# Substitutions in a nanobody against a lipoyl-binding protein

Our starting design is a 126-residue nanobody that rests against a bacterial lipoyl-binding domain-containing protein, using all three CDR loops and part of its framework. Every structure and every effect on binding here comes from a computer prediction, with nothing measured.

The target sequence: MAQVEGINLPDELYYQPDDHLWVRMDGTRASVGLDDLAQRSAGTVNAVRLKPPGRSIAKGKTFGTMEAGKYVGPFRAPIAGQVIEINAEVMSQPGLLNSDPYGKGWLILIEPENAARDLPDLVHGNATQTWLEKTIADWRKRGLLKG

The starting nanobody: QVQLQESGGGLVQAGGSLRLSCAASGSISSINRMGWYRQAPGKEREFVAGIASSGYIKYADSVKGRFTISRDNAKNTVYLQMNSLKPEDTAVYYCAVRLLPFGGRVPDTDDAGIYWGQGTQVTVSS

Structure prediction before any mutation:
């Protein structure tokens, strides 16, 4: 468990380090959600919109959007694959991204096209703590994180 | 809109070295990660190395110990020092940049993606 200033990033997950989306690998499937640092920086999430499931999506392509305060931004696929399921509950209750980012706040379930190709540029394992420390320090300098 | 200009590719013998450069221009204030991918003929593009504005660095396993990534934030330029080159390193190398999702401004979805350079050929002869 990576932890800095009350922000928690489970180190068994993979993290897309630019979009701050976590990936939980589970057999031939993976779930995707917004990490604890990003939800804290964004503040209260007011809306989540997700594209319908069933289509394949390339790495980096938008699968949905989030509104939080005055921010509107895309969710970009951290890995390529077929979107099997989307979380309808977060669309009706966007605040789940704030209150339970690693559980009920999940966004999509994806069947990876090629995990060996797509995971190498994600943050994982023992590197997570160092990445979190450096990212928090950088975000404070850039005015992205209050407190 | 981010424009990327790669340079430094070429032909080198196995065991040799090359240094790639990639300069970013345009709407550069929200650049977070700069890095390199490569694509050999008949293969998929693969990650090589990345360096974030925070200083966080990641390498692909196949290049650890041989390649060194660095960046000059004042010039918005990323470098890839490639030592101990092998024929299997032969590929087109692409510079890539990613923007922060939440700047101090409303994110612009047209500017928030991955931007790619045109690529520079690296050929390692045996």

We number each chain sequentially, without an antibody numbering scheme. The binder's Asn32, Arg33 and Arg98 gather around target Asp18, while its Phe102 lies against target Ala38, Ala42, Met66 and Tyr71. CDR2 meets the target helix bearing Trp131, Asp138 and Arg142, and the framework reaches target Arg117, Pro120 and Asp121. Each round alters the parent sequence, the best nanobody so far.

## Round 1: G113N

The predicted grip of the G113N variant on the target loosens sharply. Gly113, in CDR3, only grazes target Arg76, and the variant cannot be placed reliably, so the contacts leave the loss unexplained. We keep the parent sequence.

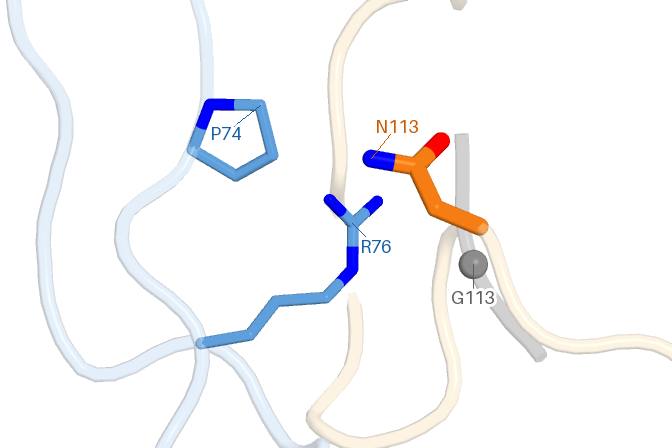
G113N is overlaid on the earlier pose near target Pro74 and Arg76, with the old residue gray, the new one orange and target residues blue. Throughout, dashed lines are the polar contacts of just the one model drawn; the text follows the consensus of the predictions, so the two can differ.

## Round 2: F102I

Here we examine F102I, and predicted binding is greatly diminished. Phe102 in CDR3 occupies the largely nonpolar patch around target Met66 and Tyr71. No dependable pose emerges with isoleucine, perhaps because a smaller, branched side chain cannot cover what the flat ring covers. Phenylalanine stays.

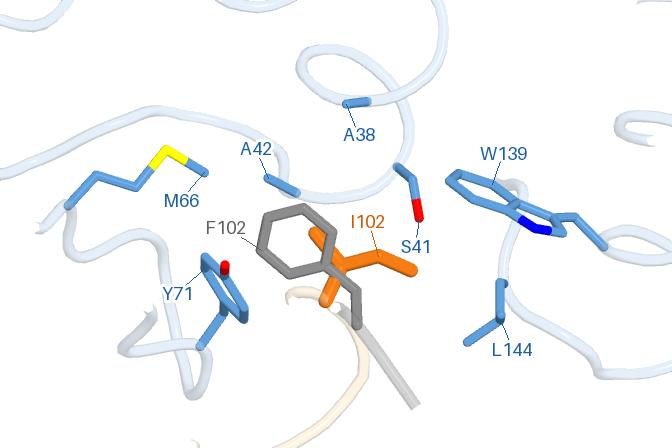
F102I is shown with target Ala38, Ala42, Met66 and Tyr71.

## Round 3: S54K

With S54K, modelled binding suffers badly. Ser54 in CDR2 sits against target Lys134 and Asp138. The variant's position is uncertain, but a long, positive side chain may crowd this helix or repel its lysine. We retain serine.

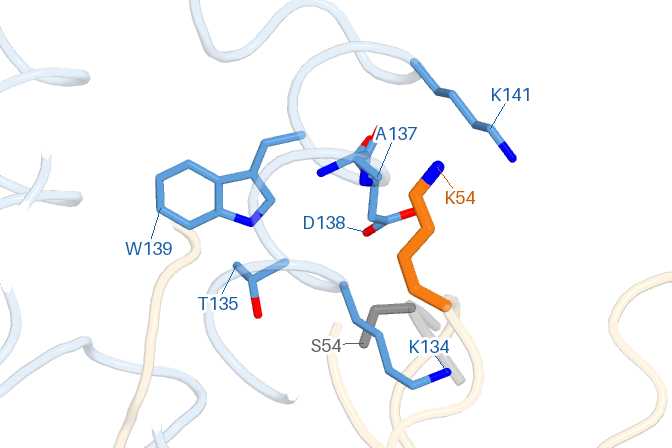
S54K is overlaid on the earlier pose beside target Lys134 and Asp138.

## Round 4: S53A and G104K

The predicted effect of S53A with G104K is strongly negative. Alanine removes the CDR2 hydroxyl that hydrogen-bonds to target Asp138 and Arg142, while lysine adds bulk and charge where CDR3 brushes target Tyr71. With two changes and no trustworthy pose, we cannot divide the blame. Neither is kept.

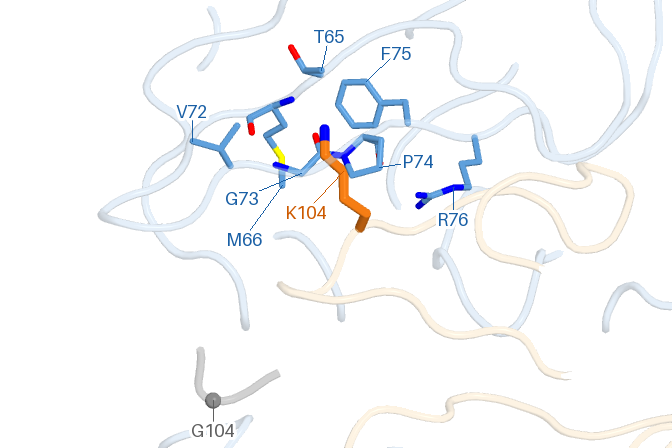
G104K is overlaid on the earlier pose near target Met66, Val72 and Pro74.

## Round 5: L100I and T109Y

Under L100I and T109Y, the interface is expected to become weaker. In CDR3, Leu100 leans on target Arg142, whereas Thr109 has no consistent partner. The variant settles into no clear arrangement, and either substitution could be responsible. Both are dropped.

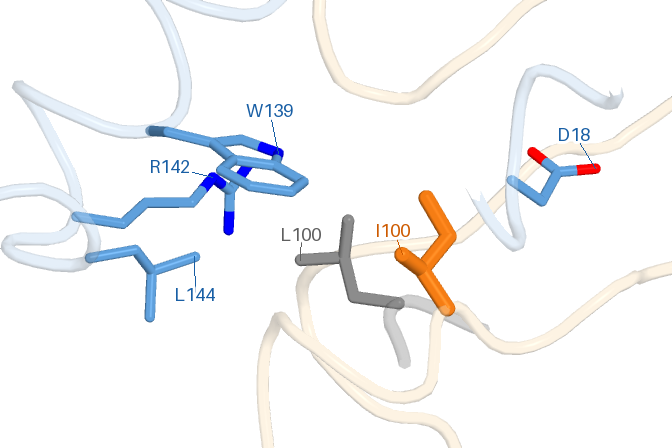
L100I is shown with target Trp139, Arg142 and Leu144.

## Round 6: S53R

Predicted binding under S53R is improved. The serine's hydrogen bonds to target Asp138 and Arg142 give way to an arginine lying against Arg142. That brings like charges together, but arginines can stack, and the nearby aspartate may offset the repulsion.

Elsewhere, binder Arg33 and Glu44 gain hydrogen bonds to the target's Asp121 backbone and Asn114, respectively. Binder Arg98 loses its salt bridge to target Asp18, and Phe102 its contact with target Ala42. S53R enters the parent sequence.

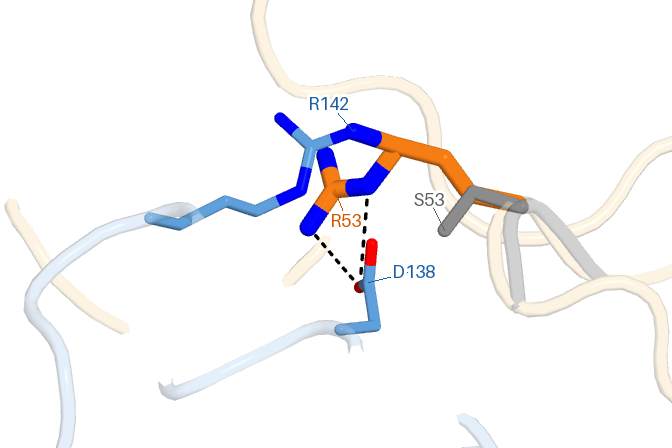
S53R is shown with target Asp138 and Arg142.

## Round 7: A112W

The A112W variant's modelled grip loosens markedly. Ala112 in CDR3 makes only glancing contact with target Arg76. Tryptophan yields no reliable placement, possibly because the loop cannot accommodate so large a ring. Alanine remains.

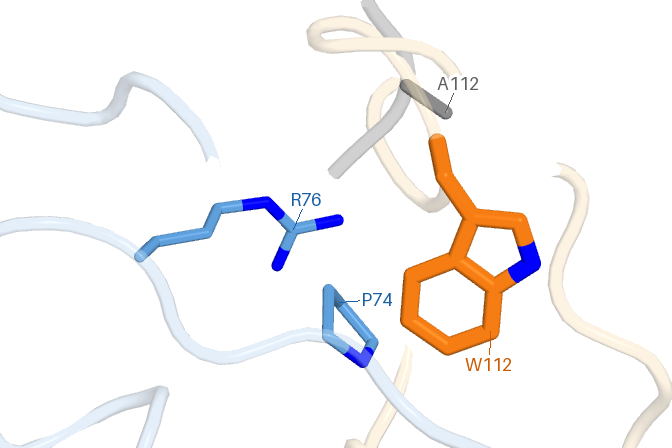
A112W is shown with target Pro74 and Arg76.

## Round 8: S54D

Next comes S54D, which greatly diminishes predicted binding. Serine fits against target Lys134 and Asp138, but aspartate leaves the pose unresolved. Since both charges fare poorly here, the site probably prefers something small and neutral. The parent sequence stands.

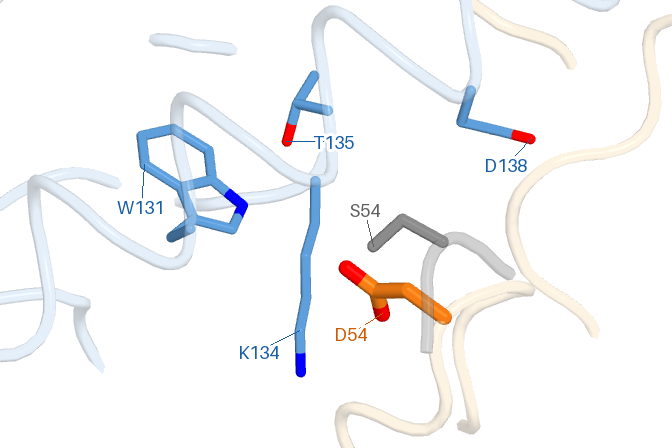
S54D is shown with target Trp131, Lys134 and Asp138.

## Round 9: G113D

As for G113D, computed binding suffers heavily. Glycine skims target Arg76, and the aspartate variant has no convincing pose. Asparagine also fared poorly here, so charge alone is an unlikely explanation; this version of the loop may need glycine's flexibility. We keep glycine.

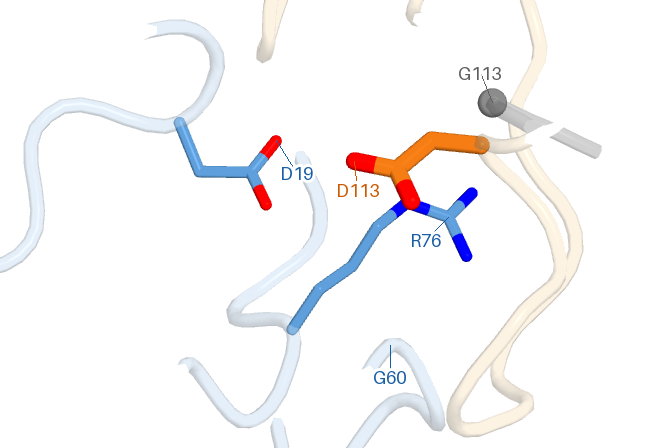
G113D is overlaid on the earlier pose near target Asp19, Gly60 and Arg76.

## Round 10: G103P

The effect of G103P on predicted binding is negative. Either residue at this CDR3 position only brushes target Tyr71. Binder Arg98 regains its salt bridge to target Asp18, but Arg53 loses its packing against target Arg142, and Asp110 its salt bridge to target Lys51. Proline's rigidity may shift the wider fit, and we leave it behind.

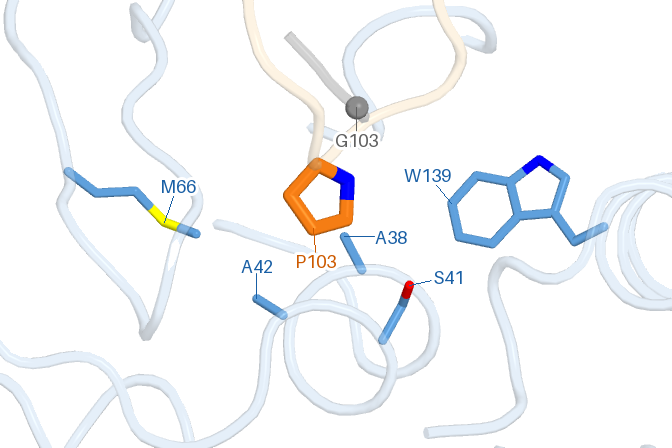
G103P is shown near target Ala38, Met66 and Trp139, with the old binder overlaid on the new pose.

## Round 11: P101Q

Under P101Q, the interface is predicted to become stronger. Proline in CDR3 rests against target Asp18 and Asp19, with a backbone hydrogen bond to target Tyr71. Glutamine keeps the Asp19 contact and bonds backbone to backbone with Asp18. The gain may come from a freer main chain, which now has the amide hydrogen that proline lacks. We carry P101Q forward.

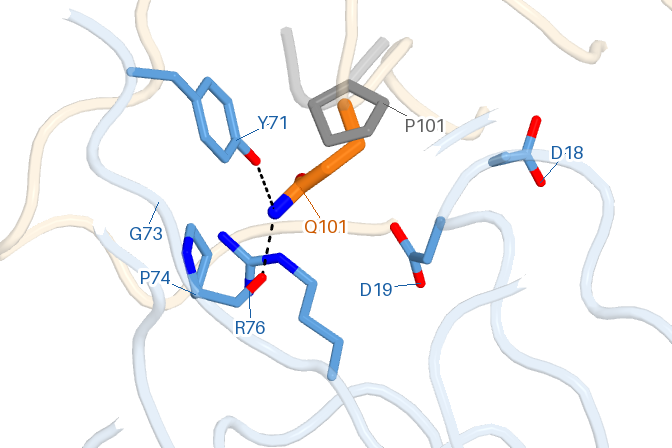
P101Q is shown with target Asp18, Asp19 and Tyr71.

## Round 12: Y56V and K58R

Modelled binding under Y56V and K58R is severely impaired. In CDR2, Tyr56 covers target Val123, Ala127 and Trp131, and Lys58 hydrogen-bonds to the target backbone at Pro120 and Leu122. Losing the aromatic ring is a plausible cause, but the variant cannot be positioned reliably and neither change is isolated. Both are discarded.

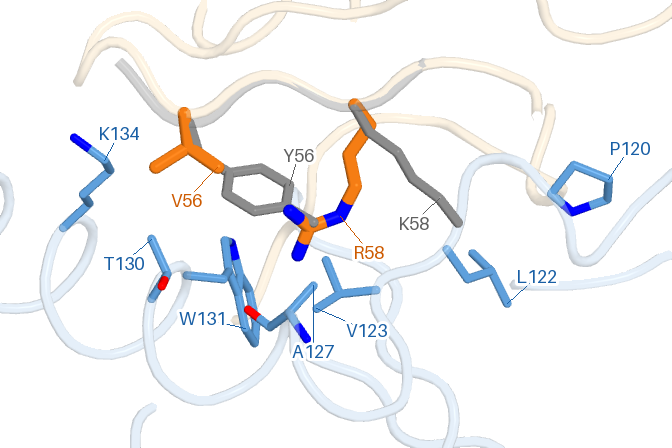
Y56V and K58R are overlaid on the earlier pose near target Pro120, Leu122, Val123 and Trp131.

## Round 13: S54D

When S54D is made in the present parent sequence, the predicted grip loosens sharply. Serine's fit against target Lys134 and Asp138 again gives way to an uncertain pose, supporting the preference for a small, neutral residue. Serine stays.

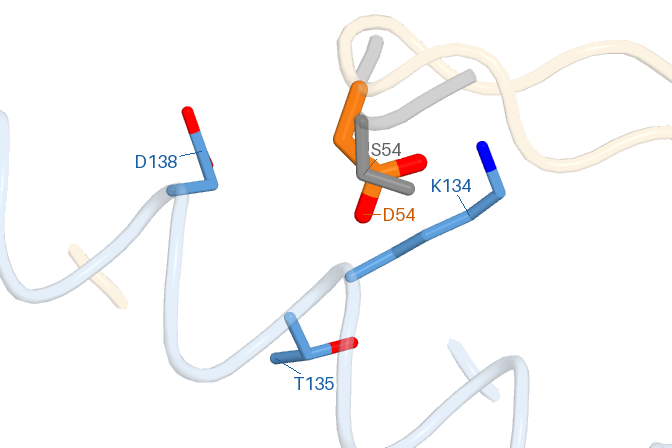
S54D is shown with target Lys134, Thr135 and Asp138.

## Round 14: G113N

Here we revisit G113N, and predicted binding is essentially unaffected. Where glycine grazes target Arg76, asparagine rests against it and hydrogen-bonds to target Asp19, while binder Tyr37 loses its packing against target Asp121. The same substitution was very costly in the starting design, so S53R, P101Q or both apparently make it tolerable. With no clear gain, glycine remains.

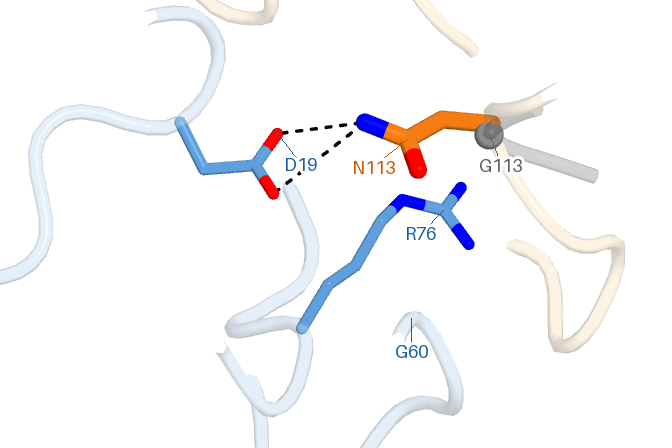
G113N is shown with target Asp19, Gly60 and Arg76.

## Round 15: K58H and D108P

With K58H and D108P, computed binding improves. Histidine keeps the lysine's hydrogen bond to the target's Pro120 backbone, gives up the one to Leu122, and lies against Asp121. In CDR3, Asp108 has no steady partner, and proline lightly touches target Pro74.

Binder Tyr56 also gains contact with target Thr130, while Leu100 leaves target Arg142. Histidine's fit or a stiffer loop could explain the gain, and both substitutions go forward together.

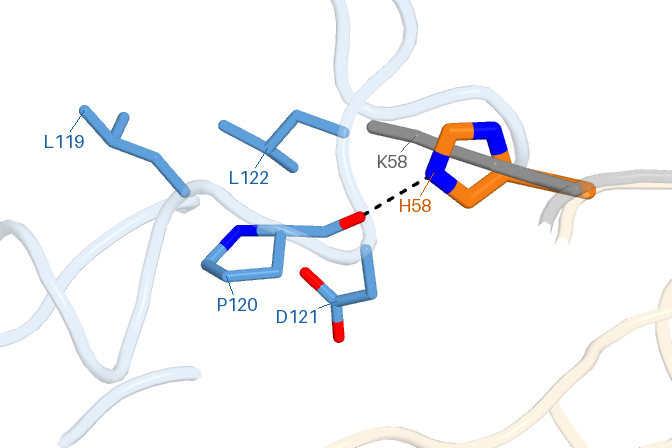
K58H is shown with target Pro120, Asp121 and Leu122.

## Round 16: G104D

The predicted effect of G104D is positive. Glycine makes no lasting contact here, whereas aspartate forms a salt bridge with target Arg142, plausibly easing the crowding of positive charge beside binder Arg53. Binder Gln101 also gains packing and a hydrogen bond with target Trp139.

There are apparent costs: binder Arg98 nears the like charge of target Arg76, Arg33 loses its bond to the target's Asp121 backbone, and Arg53 loses a salt bridge to target Asp138. G104D joins the parent sequence.

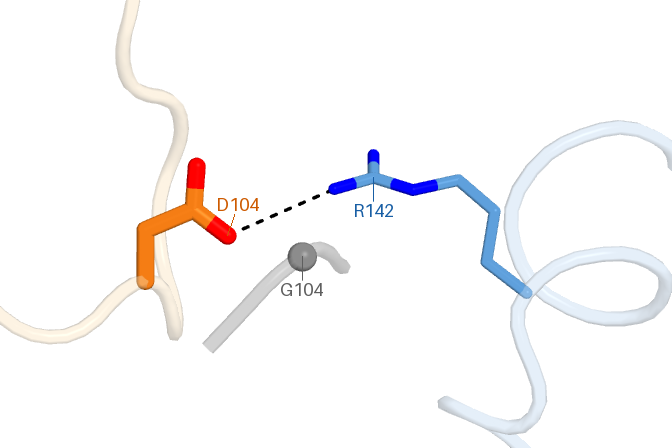
G104D is shown with target Arg142, with the old binder overlaid on the new pose.

## Round 17: V106L

Under V106L, the interface is expected to become much weaker. Valine in CDR3 sits against target Pro74, while leucine merely grazes target Val72. Binder Arg53 recovers its salt bridge to target Asp138, but Gln101 loses its hold on target Trp139 and Arg142. The longer side chain may displace the loop, and valine is retained.

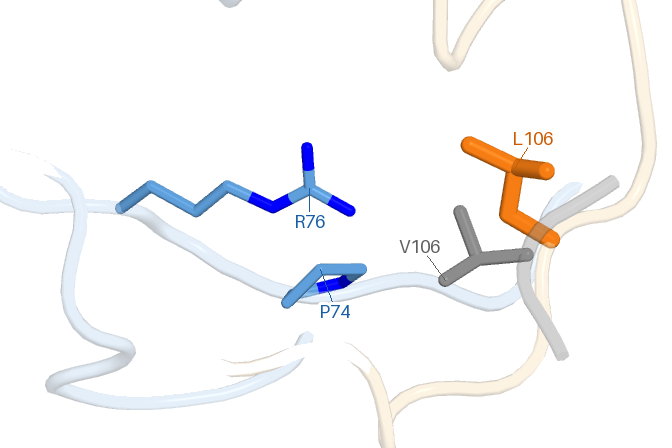
V106L is shown with target Pro74 and Arg76.

## Round 18: Q101H

Predicted binding under Q101H is greatly impaired. Glutamine hydrogen-bonds to target Trp139 and Arg142. Histidine touches both, along with target Leu144, but keeps only the bond to Arg142. Next door, binder Phe102 loses contact with target Asp19, His20 and Tyr71, suggesting that the new ring unseats it. We keep glutamine.

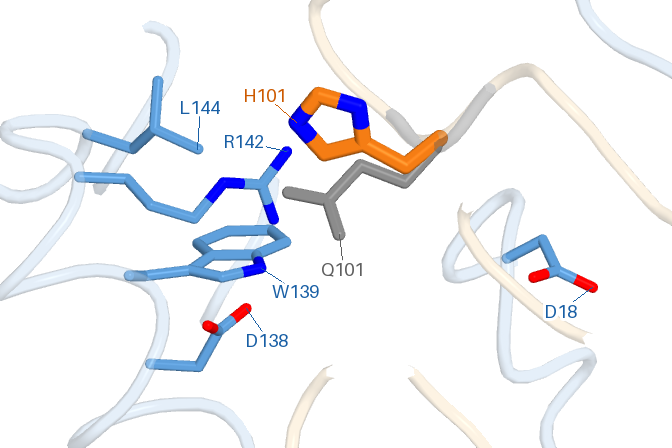
Q101H is shown with target Trp139, Arg142 and Leu144.

## S53R, K58H, P101Q, G104D and D108P together

The best design overall carries these five substitutions. It has a confidently modelled interface and is predicted to bind far better than the starting nanobody.

Its sequence: QVQLQESGGGLVQAGGSLRLSCAASGSISSINRMGWYRQAPGKEREFVAGIARSGYIHYADSVKGRFTISRDNAKNTVYLQMNSLKPEDTAVYYCAVRLLQFGDRVPPTDDAGIYWGQGTQVTVSS

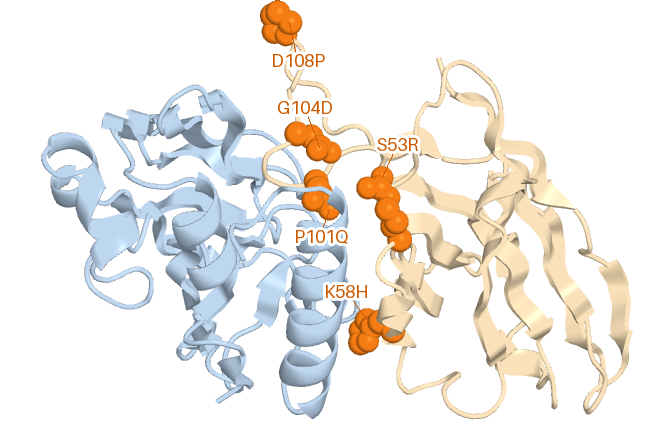
The final complex shows the target in pale blue and the binder in pale orange, with side chains that differ from the start as orange spheres.

So what does this target want from a binder? The predictions favor positive side chains, Arg33 and Arg98, facing the target's acidic Asp18 and Asp19 loop, and an aromatic Phe102 on the nonpolar patch around target Met66. Around target Trp139 and Arg142, they favor a hydrogen-bonding Gln101, an acidic Asp104 and the long side chain of Arg53. The binder's Tyr37, Phe47, Tyr56 and His58 supply rings along the target from Pro120 to Trp131, and its Glu44 pairs with target Arg117, though their separate contributions are untested.

The predictions argue against charge at binder position 54, great bulk at 112, proline at 103 and histidine at 101, and even against lengthening Val106 to leucine. At 113, glycine is the safest choice, because asparagine is tolerated only after other parts of the binder have changed.